User: What does the starting design look like, and how does it sit on its target, a winged helix DNA-binding protein from Solirubrobacter?

Target: MAIEAILRAGRAAIDELHRRLAERGHPDVRPAHGYAFQAIGADGTTASALGERLNVTKQAAGQMVDELTRLGYVTREPDPADGRRRLVQLTPRGVDCLRASADVFEEIVAEWRARGDDVDAAVAALTGLTDLYGGALRPIW

Starting binder: PKTKAERRLEVKMAFFAIFKRRFRQFVRFAERLKKKFGDKNPKFVKRFDQIRDKYEKMFRRLKKEIEKALEEVKN

Here is the predicted structure of the unmutated complex.
Amino acid sequence: MAIEAILRAGRAAIDELHRRLAERGHPDVRPAHGYAFQAIGADGTTASALGERLNVTKQAAGQMVDELTRLGYVTREPDPADGRRRLVQLTPRGVDCLRASADVFEEIVAEWRARGDDVDAAVAALTGLTDLYGGALRPIW
Amino acid sequence: PKTKAERRLEVKMAFFAIFKRRFRQFVRFAERLKKKFGDKNPKFVKRFDQIRDKYEKMFRRLKKEIEKALEEVKN
Repeated sequence: MAIEAILRAGRAAIDELHRRLAERGHPDVRPAHGYAFQAIGADGTTASALGERLNVTKQAAGQMVDELTRLGYVTREPDPADGRRRLVQLTPRGVDCLRASADVFEEIVAEWRARGDDVDAAVAALTGLTDLYGGALRPIW
Repeated sequence: PKTKAERRLEVKMAFFAIFKRRFRQFVRFAERLKKKFGDKNPKFVKRFDQIRDKYEKMFRRLKKEIEKALEEVKN
């Protein structure tokens, strides 16, 4: 049951993240939004490129961008380098959500270490697993 | 009200602060694991060096984008 334990731990960490984000002024953020924020990044992206990065249709990416715009997390603005393009960009609220997420993940890891578990050994084992199958680590989230 | 250039700079600066914090955490973590397991697991050392290189590339890119955004605010 090693694989199911890995998946459950990941789900639990994400559920706890969103519970704490709600307490910190982000009650409407869902896990899919977090992946979108990371893919948008500091520079922004088109809705089409966002769809490709998230492996969803253009239509689904557009609907997510509309929702995030309504919630105040992103804007659509002309690309300064090419005015024919519209870039989806994070607002200060979008970046604040990423900062709060980083804080919450640090808290979760600290709590895990405080149990007395050997977190370093666990991460080394999981790194070995992802290395077998070419998994990528993301620098932020 | 903030201009578009000022908002872009604000977002990039905040993103850079998050990224810098993550990089410091990664460096501490990677050095700890190399010390514990590196002699038996040379692939871990190589993997961590590759990840460090990715972080450094993203730092250079973010610094350039912040410099551009700052110039836009000045103009």

Expert: The binder has two helices. The first runs from around the target's Leu90 and Val95, past Glu106, to Asp120 and Ala124. The second reaches the target's Leu137, Pro139 and Asp43. All structures and outcomes here are computed predictions, plausible but untested by experiment.

User: What happens with binder Phe29 to Leu?

Expert: Phe29 rests against target Val123. The predicted effect is positive, making this candidate the incumbent. Leucine only grazes target Arg113, Asp120 and Val123, so a smaller side chain may simply fit more easily.

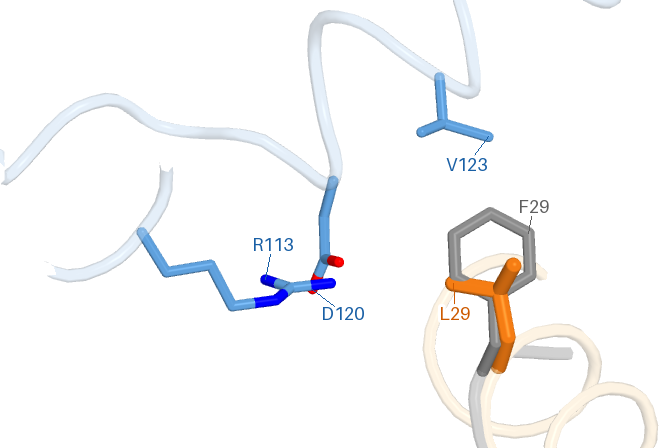
Phe29 to Leu near target Arg113, Asp120 and Val123, with the old side chain gray, the new orange and target residues blue. In every panel, a dashed line is a polar contact in that particular model; the text counts only contacts that most of the models share.

User: What about Arg21 to Leu, Arg22 to Lys, Phe37 to Lys and Phe44 to Trp?

Expert: Arg21 forms salt bridges with target Asp103 and Glu106, Arg22 touches Ile140, and both phenylalanines meet Ala124. Predicted binding is greatly reduced. No reliable pose emerges, perhaps because charge pairing and nonpolar packing are disrupted together.

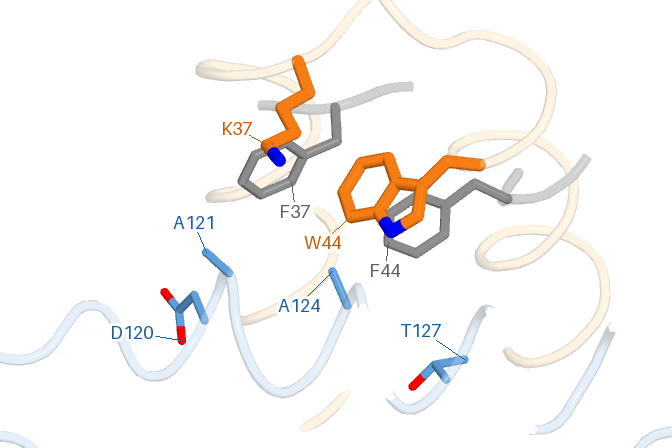
Phe44 to Trp and Phe37 to Lys beside target Ala121, Ala124 and Thr127.

User: And Leu33 to Trp alone?

Expert: Leu33 contacts target Asp120 and Val123. This candidate ranks far lower. Tryptophan meets Asp120 and Ala124, while the binder's Phe37 and Phe44 lose Ala124, suggesting that the big ring crowds out its neighbors.

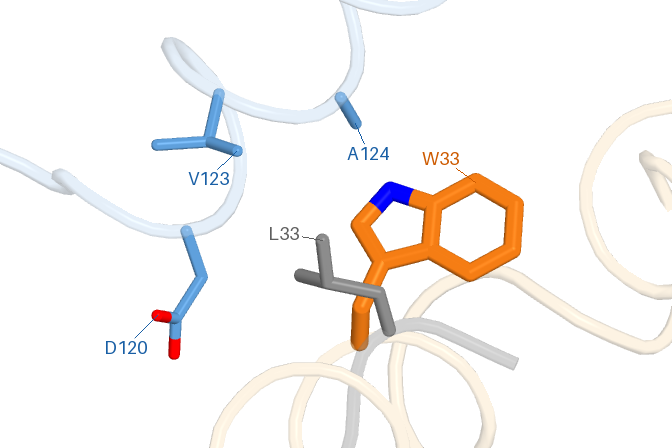
Leu33 to Trp with target Asp120, Val123 and Ala124.

User: How do Ala14 to Leu, Leu33 to Met, Ile51 to Glu and Met58 to Ile fare?

Expert: Ala14 touches target Val95, Leu33 touches Asp120 and Val123, and Ile51 touches Leu137; Met58 has no stable partner. The modelled interaction gets weaker. The pose moves, with Leu14 meeting target Leu98 and Arg99, Met33 meeting Ala124 and Glu51 pairing with Arg138. Binder Val11 leaves target residues 90 to 92, which may outweigh those gains.

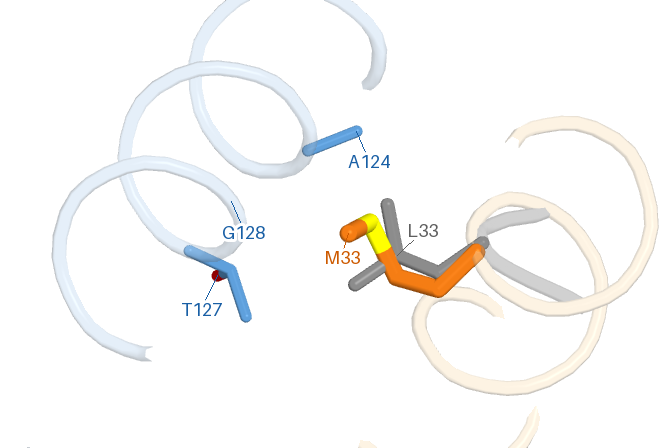
Leu33 to Met near target Ala124 and Thr127, with the old binder overlaid on the new pose.

User: Suppose we combine Ala14 to Asp, Phe15 to Trp, Phe19 to Tyr and Gln25 to Phe?

Expert: Ala14 meets target Val95, Phe15 nestles among Gly41, Ala42, Leu90 and Leu98, Phe19 brushes Ile140, and Gln25 hydrogen-bonds to Glu106. The predicted effect is strongly negative, with no trustworthy pose. Charge against a nonpolar patch, extra bulk or the lost hydrogen bond could each contribute.

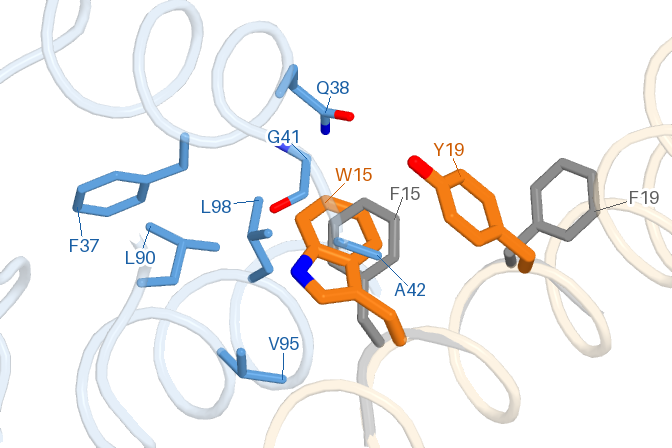
Phe15 to Trp and Phe19 to Tyr around target Gly41, Ala42, Leu90 and Leu98.

User: What of Ala14 to Pro, Arg21 to Gln and Leu33 to Trp?

Expert: The original residues contact the target's Val95, its Asp103 and Glu106, and its Asp120 and Val123, respectively. This is expected to be a much weaker binder, and its placement is uncertain. Trp33 is already unfavorable alone, proline tends to break helices, and glutamine cannot form salt bridges.

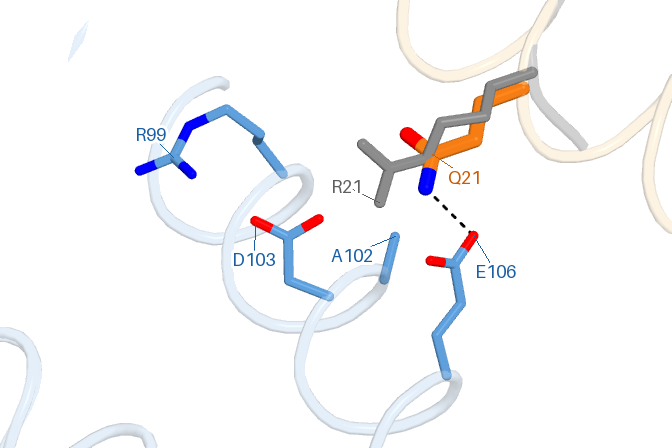
Arg21 to Gln near target Asp103 and Glu106.

User: How about Phe15 to Tyr, Lys36 to Arg and Glu65 to Lys?

Expert: Phe15 occupies its pocket by target Leu90 and Leu98, Lys36 pairs with Asp118 and Asp120, and Glu65 faces the like-charged Asp43. Predicted binding is improved, and all three edits enter the incumbent. Tyr15 keeps the pocket contacts, Arg36 retains only Asp118, and Lys65 pairs with Asp43. Turning repulsion into attraction plausibly helps, though no edit is isolated.

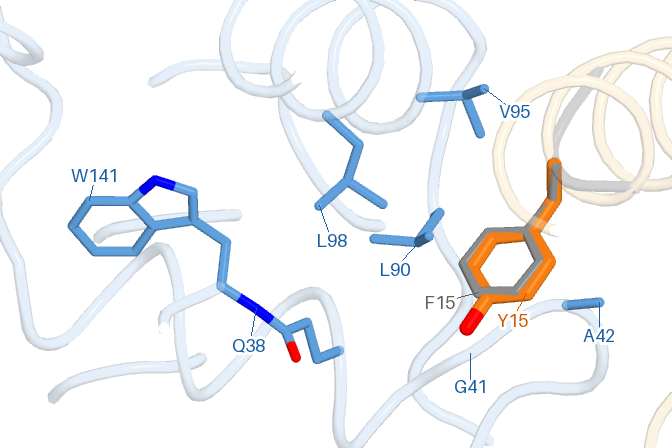
Phe15 to Tyr among target Gly41, Ala42, Leu90, Leu98 and Trp141.

User: What follows from Arg21 to Ala, Leu33 to Phe and Arg47 to Glu?

Expert: Arg21 pairs with target Asp103 and Glu106, Leu33 touches Asp120, Val123 and Ala124, and Arg47 pairs with Asp131. The modelled interaction gets much weaker. Ala21 loses steady contact, Phe33 shifts toward target Thr127, and Glu47 hydrogen-bonds to the Leu137 backbone. The vanished salt bridges are a likely cause.

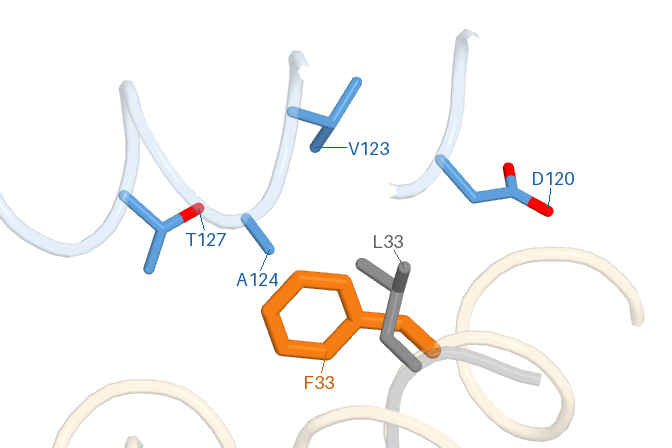
Leu33 to Phe beside target Asp120, Val123, Ala124 and Thr127.

User: And Arg8 to Trp, Arg21 to Val, Arg32 to His and Phe44 to Tyr?

Expert: The arginines pair with the target's Glu77, its Asp103 and Glu106, and its Asp120, respectively; Phe44 lies on Ala124 and Thr127. The candidate ranks far below the incumbent. It finds no dependable pose, possibly because so much charge pairing disappears.

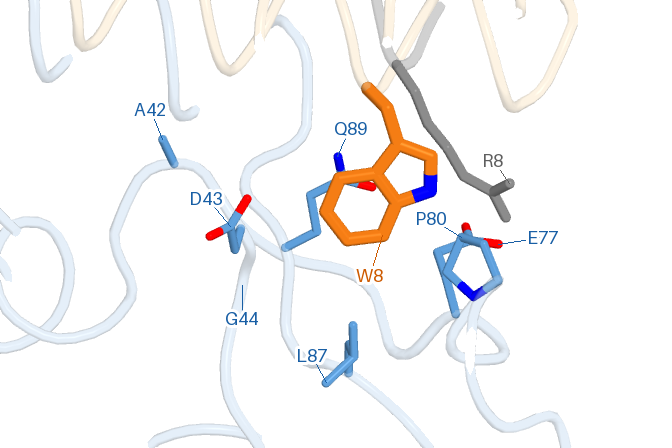
Arg8 to Trp near target Glu77, Pro80 and Gln89.

User: Does Phe26 to Gln matter?

Expert: Phe26 has no lasting target contact. Predicted binding is essentially unchanged, so the incumbent stays. Glutamine finds no partner either, which probably explains the tolerance.

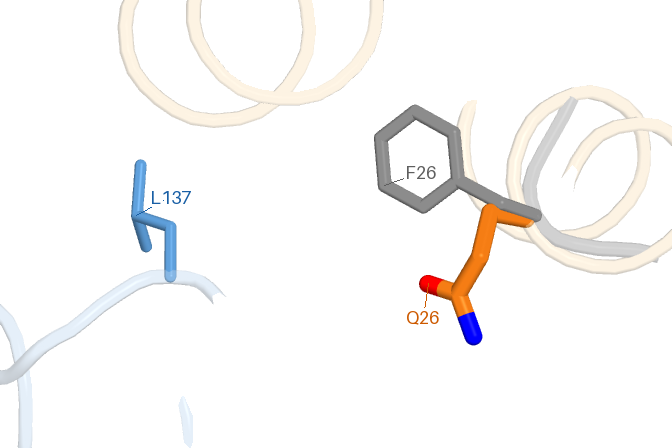
Phe26 to Gln, shown with target Leu137.

User: What does Lys4 to Leu do?

Expert: Lys4 makes no steady contact in the incumbent. The predicted effect is about neutral, and the edit is not kept. Leucine touches target Glu77, but a nonpolar group probably gains little against an acid.

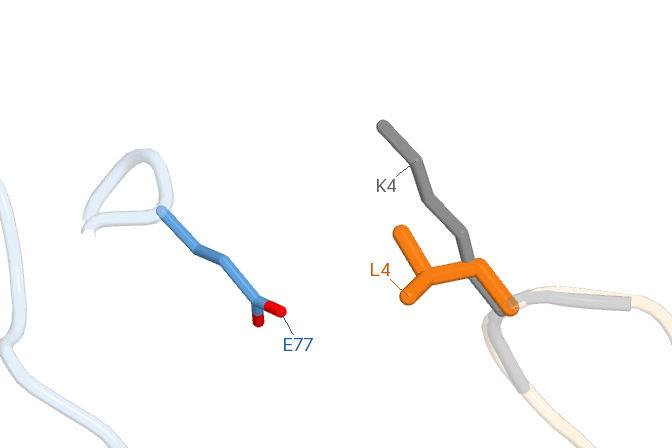
Lys4 to Leu beside target Glu77.

User: And Lys43 to Arg?

Expert: Lys43 also lacks a regular partner. The candidate ranks about level, leaving the incumbent in place. Arginine pairs with target Asp131, perhaps redundantly, since binder Arg47 already does.

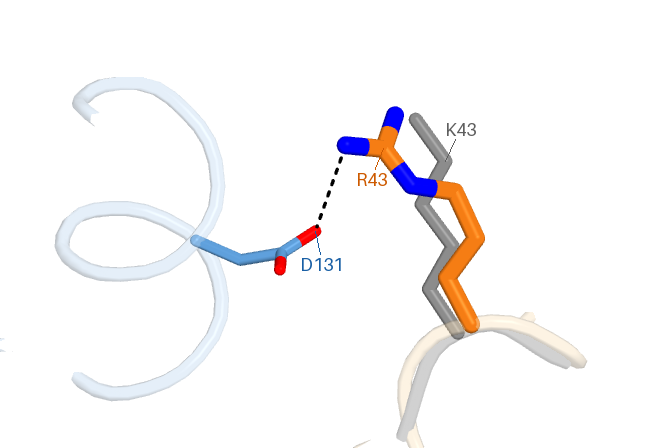
Lys43 to Arg with target Asp131.

User: What about Arg7 to Tyr, Arg8 to Leu, Arg22 to His and Leu33 to Gln?

Expert: Arg7 has no steady contact, Arg8 pairs with target Glu77, Arg22 grazes Pro139 and Trp141, and Leu33 meets Asp120, Val123 and Ala124. Predicted binding is sharply reduced. Tyr7 hydrogen-bonds to the target backbone at Leu90 and Thr91, Gln33 does so at Asp120, and His22 rests on Trp141. These gains apparently cannot replace the Glu77 salt bridge and Leu33's packing.

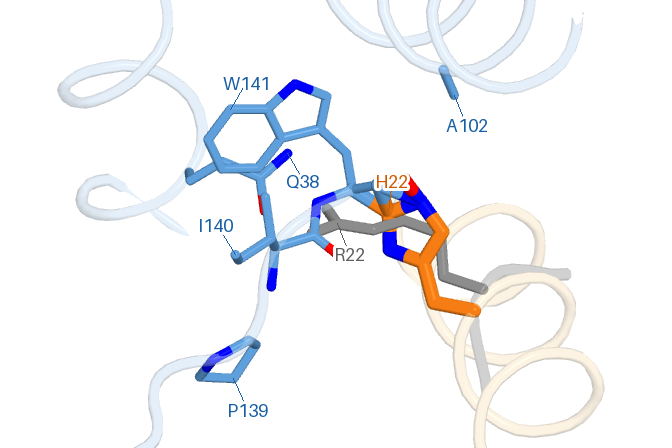
Arg22 to His near target Pro139, Ile140 and Trp141.

User: How do Arg36 to Leu, Phe37 to Leu, Phe44 to Tyr and Arg47 to Asn compare?

Expert: The arginines pair with target Asp118 and Asp131, and both rings cover Ala124. A far weaker binder is expected. Leu36 touches target Asp120, Leu37 only skims Ala124, Tyr44 shifts toward Leu137, and Asn47 hardly reaches Asp131. Losing both salt bridges and the aromatic cover probably contributes.

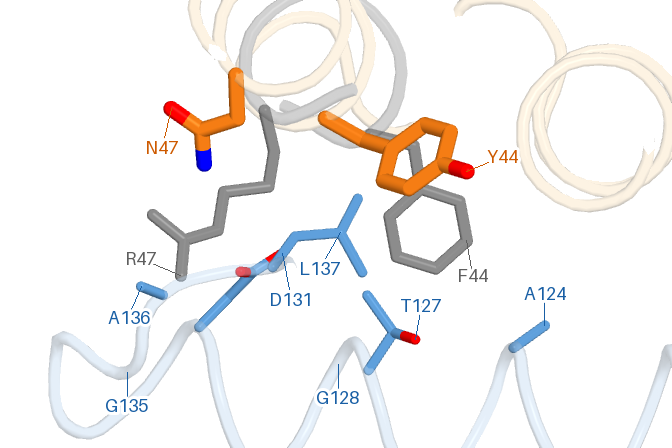
Phe44 to Tyr and Arg47 to Asn near target Ala124, Thr127, Asp131 and Leu137.

User: What happens with Ala14 to Met, Arg22 to Lys, Arg47 to Lys and Phe48 to Leu?

Expert: Ala14 touches target Val95, Arg22 brushes Pro139 and Trp141, Arg47 pairs with Asp131, and Phe48 meets Thr127. This candidate ranks higher and becomes the incumbent. Met14 spans target Pro92 and Val95, Lys22 lies against Trp141, and Lys47 keeps Asp131 while adding Leu137; Leu48 loses steady contact. Extra packing with charges preserved may explain the gain, but the credit cannot be divided.

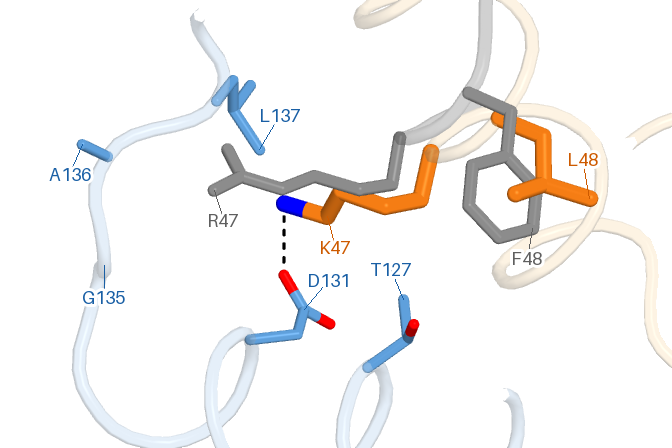
Arg47 to Lys and Phe48 to Leu near target Thr127, Asp131 and Leu137.

User: And Arg7 to Tyr, Val11 to Tyr and Lys54 to Ile?

Expert: Arg7 now touches target Pro92, Val11 sits against Leu90, Thr91 and Pro92, and Lys54 meets Leu137. The predicted effect is heavily negative. Tyr7 has no stable contact, Tyr11 moves to target Ala42 and Val95, and Ile54 keeps Leu137. Tyrosine may be too large for valine's niche.

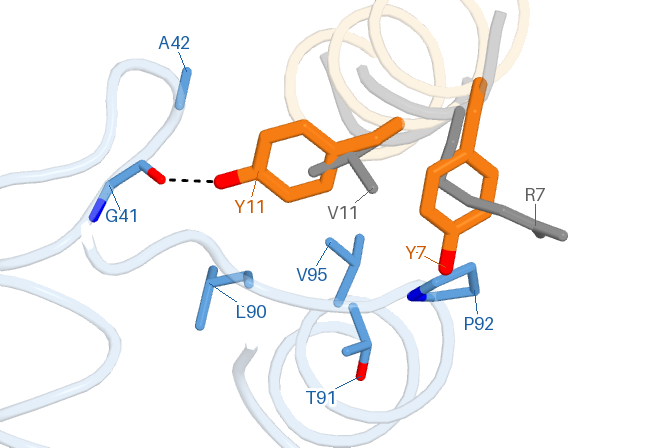
Val11 to Tyr and Arg7 to Tyr around target Ala42, Leu90, Pro92 and Val95.

User: Which design comes out best?

Expert: The incumbent carrying Met14, Tyr15, Lys22, Leu29, Arg36, Lys47, Leu48 and Lys65 ranks far higher than the start, with a confidently predicted interface.

Final binder: PKTKAERRLEVKMMYFAIFKRKFRQFVRLAERLKKRFGDKNPKFVKKLDQIRDKYEKMFRRLKKKIEKALEEVKN

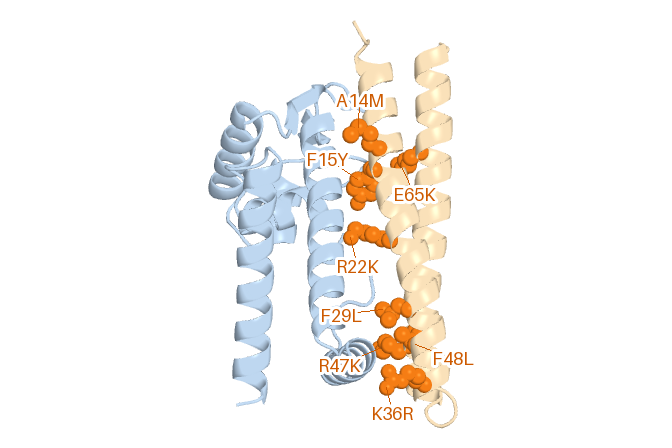
The final complex, with the target pale blue, the binder pale orange and side chains that differ from the start as orange spheres.

User: So what does this target want from a binder?

Expert: The predictions favor nonpolar packing flanked by positive charges. On the binder, compact Val11, flexible Met14, aromatic Tyr15 and Ile18 cover the target's patch from Leu90 to Leu98. Phe37 and Phe44 cover target Ala124, and Ile51 and Tyr55 meet Leu137 and Pro139. Leucine suits binder positions 29 and 33.

Basic side chains at binder positions 8, 21, 32, 36, 47 and 65 face the target's acids, while Gln25 hydrogen-bonds to target Glu106. Every candidate replacing Arg21 ranks far lower, though always with other edits present.

The predictions argue against tryptophan at 33 and, less directly, against bulk at 11, proline or acid at 14, and stripping away salt bridges. Extra peripheral contacts, as at binder positions 4 and 43, bring little expected benefit.